Mutating a nanobody against a DUF309 protein

The target is a DUF309 domain-containing protein from Verrucomicrobiota, possibly a single domain of it: MTRKSSAVAALVADFEGQRMDARYLAYFHSFNQQRFYEAHDLLEDLWLPDRNGPDGAFYKGLIQLAGAFVLLQKNRLRPADRVFELAETNLRPYPDRHQSIELGGVRAIVASWRQKLQSENFTVNPLGTAAPPDLIGPDDHNAPRTRDSGG

The starting nanobody, numbered sequentially along its chain, is: QVQLQESGGGLVQAGGSLRLSCAASGRIFSNILFGWFRQAPGKEREFVAAISWSGGITKYVDSVKGRFTISRDNSKNTVYLEMNSLKPEDTAVYYCGAADAGYADPDDPELYEYWGQGTQVTVSS

All structures and effects on binding described here come from computation rather than experiment.

With Asp105Glu in CDR3, the nanobody is predicted to bind more strongly. The aspartate forms a salt bridge with the target's Arg82 and rests against its Leu86, whereas glutamate keeps only the leucine contact. Losing a salt bridge does not explain a gain, though the extra methylene may fit the leucine better. This variant becomes the parent.

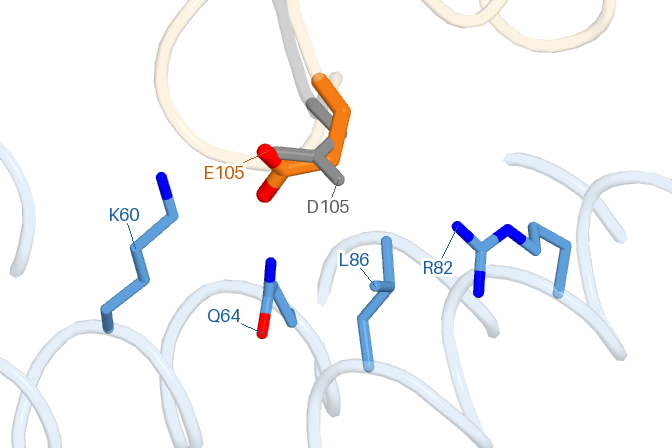
Asp105Glu near the target's Lys60, Gln64, Arg82 and Leu86, with the old side chain gray, the new one orange and target residues blue. In every panel, a dashed line is a polar contact in that particular model; a bond that most other predictions lack is treated as absent in the text.

If Gly56His is applied to CDR2, predicted binding stays about flat. The glycine backbone hydrogen-bonds to the target's Arg51, while histidine lies against that arginine instead. The exchange seems roughly even, and the parent keeps its glycine.

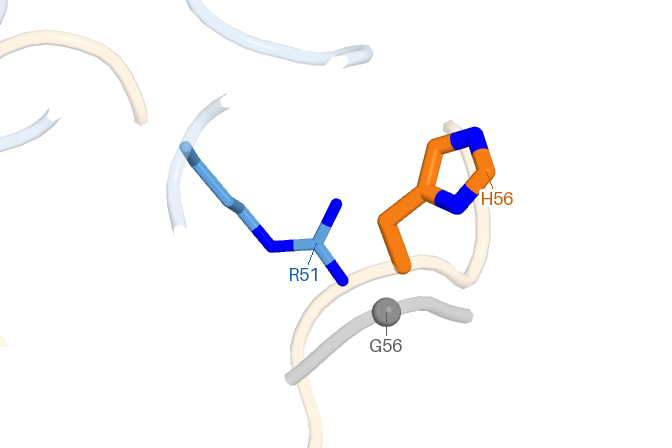
Gly56His beside the target's Arg51.

Gly102Ile, in CDR3, leaves predicted affinity far below the parent's. Glycine's backbone hydrogen bond to the target's Glu44 gives way to an isoleucine contact with its His40. The nanobody also settles differently, with its Asp100 no longer resting on that histidine. There is probably too little room here for a branched side chain, and glycine stays.

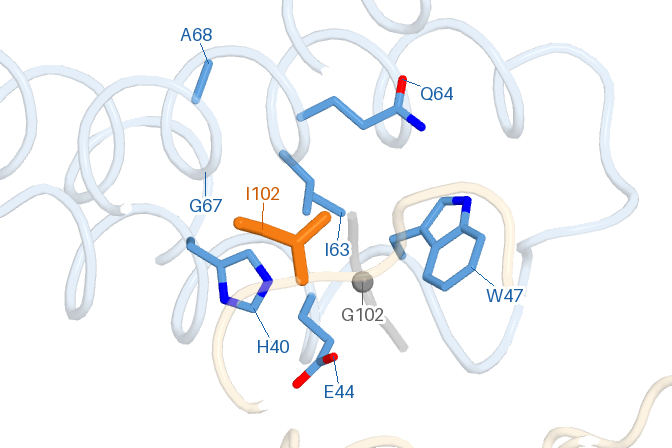
Gly102Ile among the target's His40, Glu44, Trp47, Ile63, Gln64, Gly67 and Ala68.

A binder carrying Ala104Gln in CDR3 is expected to bind much less strongly. Alanine only grazes the target's Lys60, while glutamine lies against Lys60 and Ile63 and hydrogen-bonds to Glu44. However, the nanobody moves, and despite new contacts elsewhere its Asp100 loses hold of the target's His40. The larger side chain seems to fit only by disturbing the loop's seating, so the parent stands.

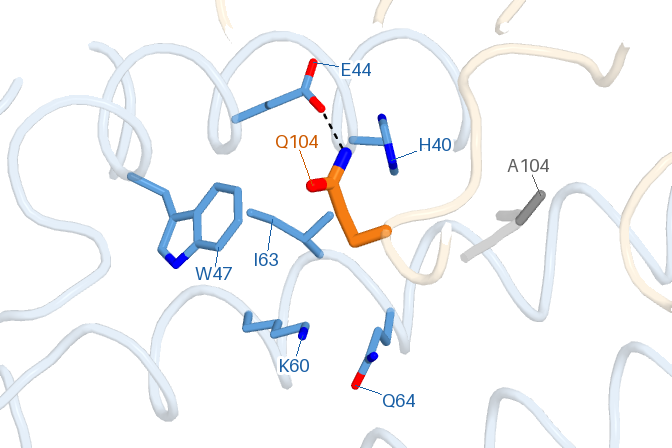
Ala104Gln near the target's His40, Glu44, Trp47, Lys60, Ile63 and Gln64, with the old binder overlaid on the new pose.

Apply Ser54Arg to CDR2, and predicted binding goes up. Serine has no consistent partner, but arginine is long enough to form a salt bridge with the target's Asp45, the likely source of the gain. The backbone of the binder's Ser30 also picks up a hydrogen bond to the target's Tyr37, while that of Gly102 loses its bond to the target's Glu44. Arg54 joins Glu105 in the new parent.

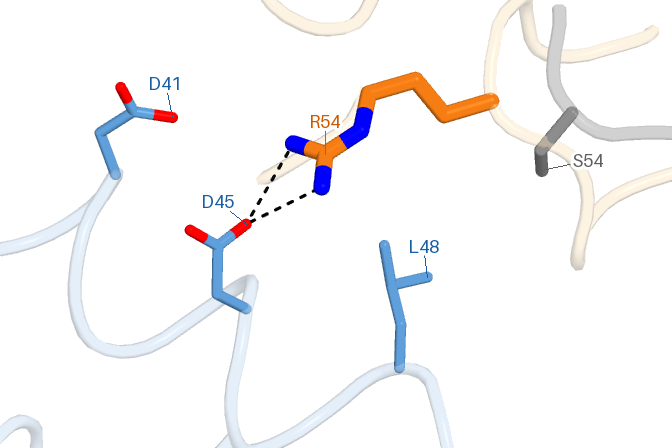
Ser54Arg facing the target's Asp41, Asp45 and Leu48.

The CDR3 variant Asp108Glu has higher computed affinity than the parent. Either acid forms a salt bridge with the target's Arg82, and the only new contact is elsewhere, a further hydrogen bond from the binder's Ser30 to the target's Tyr37. The longer side chain may reach the arginine with less strain, letting the rest of the nanobody sit better. This mutation is carried forward too.

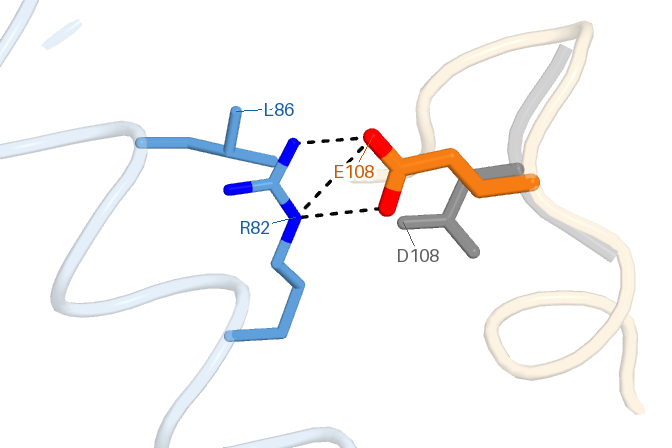
Asp108Glu beside the target's Arg82 and Leu86.

With Tyr103Leu in CDR3, the nanobody is predicted to bind far less strongly. The tyrosine nestles among the target's helical residues His40, Gln64, Gly67, Val70, Leu71 and Val83, of which leucine reaches only His40 and Gly67. The binder's Ser30 and Gly102 also lose hydrogen bonds to the target's Tyr37 and Lys60, respectively. Being hydrophobic is apparently not enough without the size and shape of the ring, and tyrosine is retained.

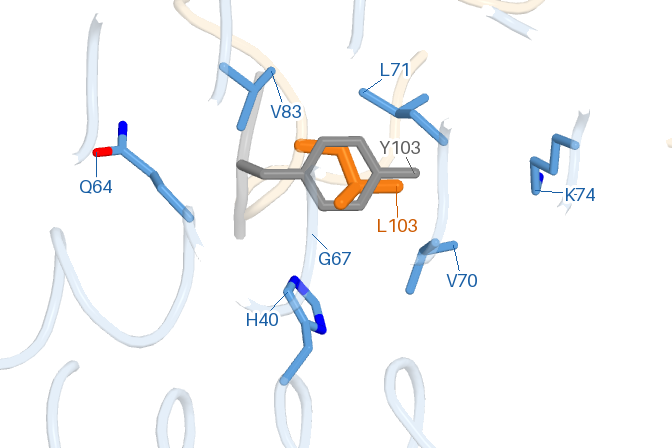
Tyr103Leu among the target's His40, Gln64, Gly67, Val70, Leu71, Lys74 and Val83.

If Phe29Arg is introduced in CDR1, modelled binding drops sharply. Phenylalanine merely brushes the target's Tyr37 and Lys74, whereas arginine lies against Tyr37 and hydrogen-bonds to it. Next door, though, the binder's Ser30 loses its hydrogen bonds to the target's Tyr37 and Asp41. The phenylalanine may matter mainly for shaping CDR1, and it stays.

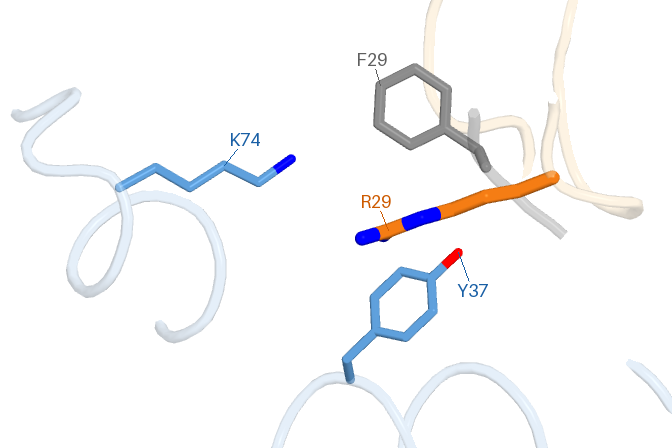
Phe29Arg near the target's Tyr37 and Lys74.

Asn31Ser, also in CDR1, lowers predicted affinity relative to the parent. Asparagine both hydrogen-bonds to the target's Glu44 and sits against it; serine bonds to Glu44 and Asp41 but gives up the close fit. The binder's Phe29 and Asp100 gain contacts, yet Ser30 is parted from the target's Tyr37 and Asp41. The rearranged network appears to be a poorer one, so the mutation is dropped.

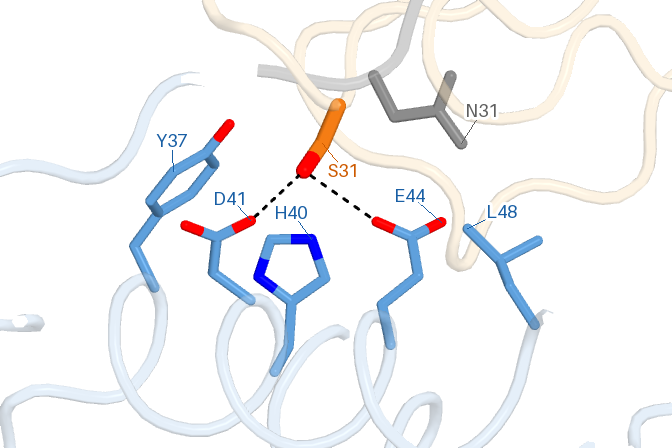
Asn31Ser near the target's Tyr37, His40, Asp41, Glu44 and Leu48.

Given Tyr103Gln, the nanobody is expected to bind much more weakly. Of the tyrosine's partners on the target, glutamine keeps only Gly67 and Val70. The loosening spreads to CDR2, where Arg54 and Ile57 come away from the target's Leu48 and Arg51. Like leucine, a slender amide probably cannot fill this largely nonpolar pocket, and the parent is unchanged.

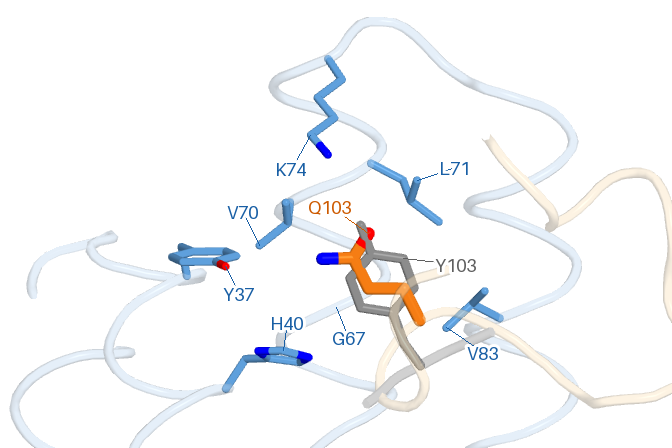
Tyr103Gln among the target's Tyr37, His40, Gly67, Val70, Leu71, Lys74 and Val83.

When Arg54Pro is applied, predicted binding goes down. The parent's arginine pairs with the target's Asp45 and leans on its Leu48, while proline only skims the leucine. Despite some new packing elsewhere, the binder's Ser30 and Asn31 lose hydrogen bonds to the target's Tyr37 and Glu44. Serine and proline both trail arginine, which suggests that reach and positive charge count here. Arg54 stays.

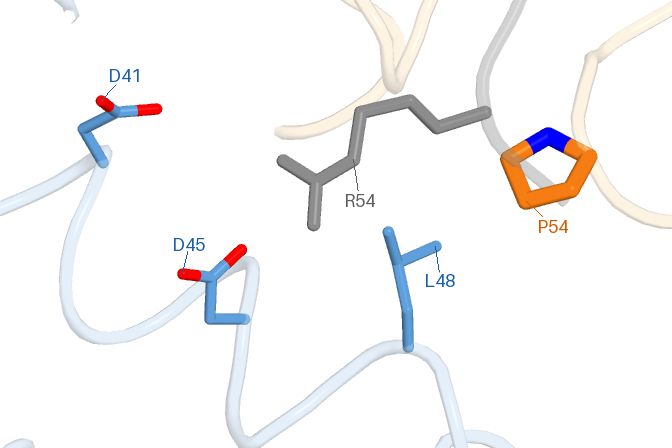
Arg54Pro facing the target's Asp41, Asp45 and Leu48.

For Glu105Gly, computed affinity falls far below the parent's. Glutamate rests against the target's Leu86, and glycine makes no lasting contact at all. The binder's Ser30 also loses its bonds to the target's Tyr37 and Asp41. The order of glutamate, then aspartate, then glycine fits a need to reach the leucine, though glycine may also slacken CDR3. The glutamate is kept.

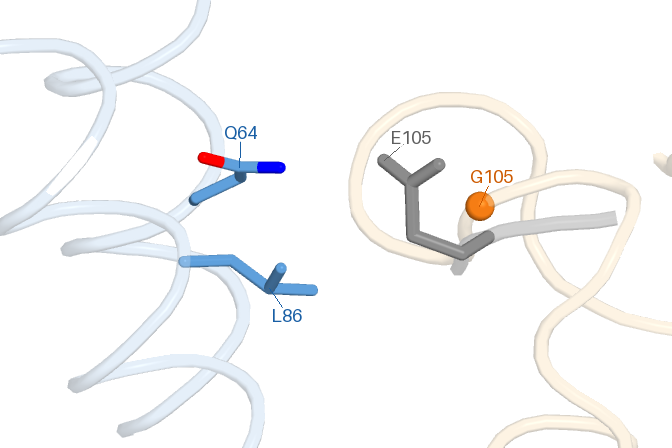
Glu105Gly near the target's Gln64 and Leu86.

With Phe29Glu, the nanobody is predicted to bind far less strongly. Glutamate lies against the target's Tyr37, which phenylalanine hardly reaches, and the binder's Asn31 gains a hydrogen bond to the target's His40. As with arginine here, however, Ser30 loses its bonds to the target. Since opposite charges do similar damage, the likelier cause is removal of the hydrophobic ring, and the parent keeps it.

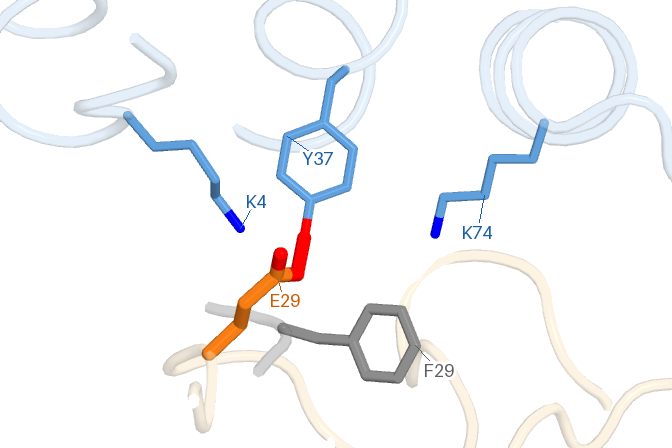
Phe29Glu near the target's Lys4, Tyr37 and Lys74.

If Asp100Leu is made in CDR3, modelled binding declines. The aspartate hydrogen-bonds to the target's His40 but sits close to its similarly charged Glu44. Leucine removes that repulsion and contacts the target's Tyr37 and His40, yet it cannot make the hydrogen bond, and the binder's Tyr103 slips off the histidine. The polar bond seems worth the awkward charge, so Asp100 remains.

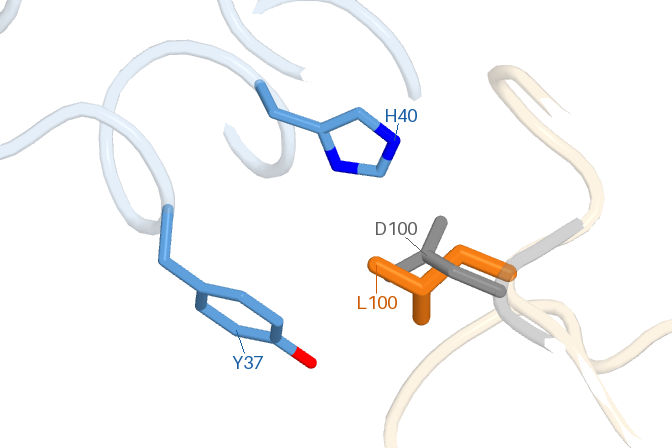
Asp100Leu beside the target's Tyr37 and His40.

Tyr103Thr gives much lower predicted affinity than the parent. Threonine hydrogen-bonds to the target's His40 and, through its backbone, to Gln64, but of the tyrosine's broad packing only the contact with Val83 survives. The binder's Ser30 and Ile57 also lose contacts with the target's Tyr37 and Arg51. New hydrogen bonds apparently cannot make up for an underfilled pocket, and this variant is set aside.

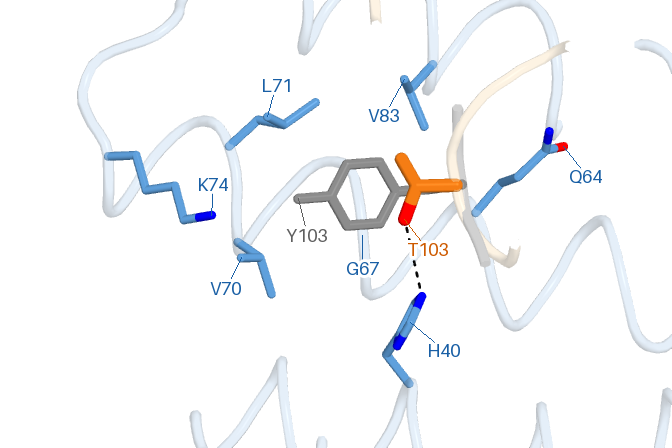
Tyr103Thr among the target's His40, Gln64, Gly67, Val70, Leu71, Lys74 and Val83.

The best design overall combines Ser54Arg, Asp105Glu and Asp108Glu. It is predicted to bind far better than the starting nanobody, and its interface is modelled with confidence. Its sequence is: QVQLQESGGGLVQAGGSLRLSCAASGRIFSNILFGWFRQAPGKEREFVAAISWRGGITKYVDSVKGRFTISRDNSKNTVYLEMNSLKPEDTAVYYCGAADAGYAEPDEPELYEYWGQGTQVTVSS

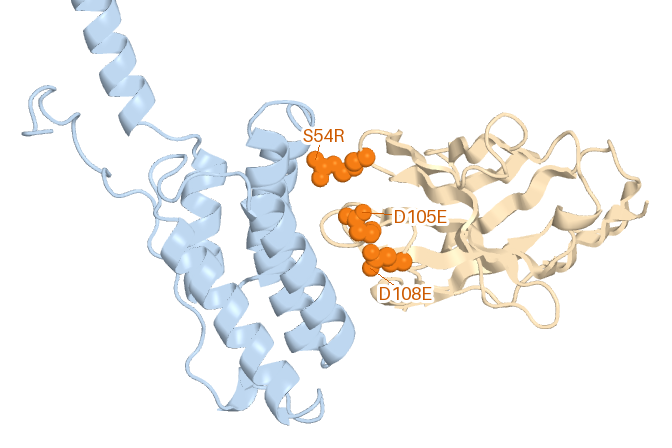
The final complex, with the target pale blue, the binder pale orange and the side chains that differ from the start as orange spheres.

For this target, the predictions favor a large aromatic residue at binder position 103, filling the pocket between the target's His40, Leu71 and Val83. Around it they favor long charged side chains: Arg54 for the target's Asp45, Glu108 for its Arg82 and Glu105 against its Leu86. The binder's Asp100, Asn31 and Ser30 supply hydrogen bonds to the target's His40, Glu44, Tyr37 and Asp41, with Phe29 probably supporting CDR1. The binder's Leu111 against the target's Pro79, Arg82 and Val83, and its Glu113 paired with the target's Lys74, also contribute contacts, though neither was varied.

The predictions argue against added bulk at binder positions 102 and 104, charge at 29, smaller side chains at 31, 54, 103 and 105, and trading Asp100 for a nonpolar residue. A new local contact is a poor bargain in these models when it unseats the loops around it.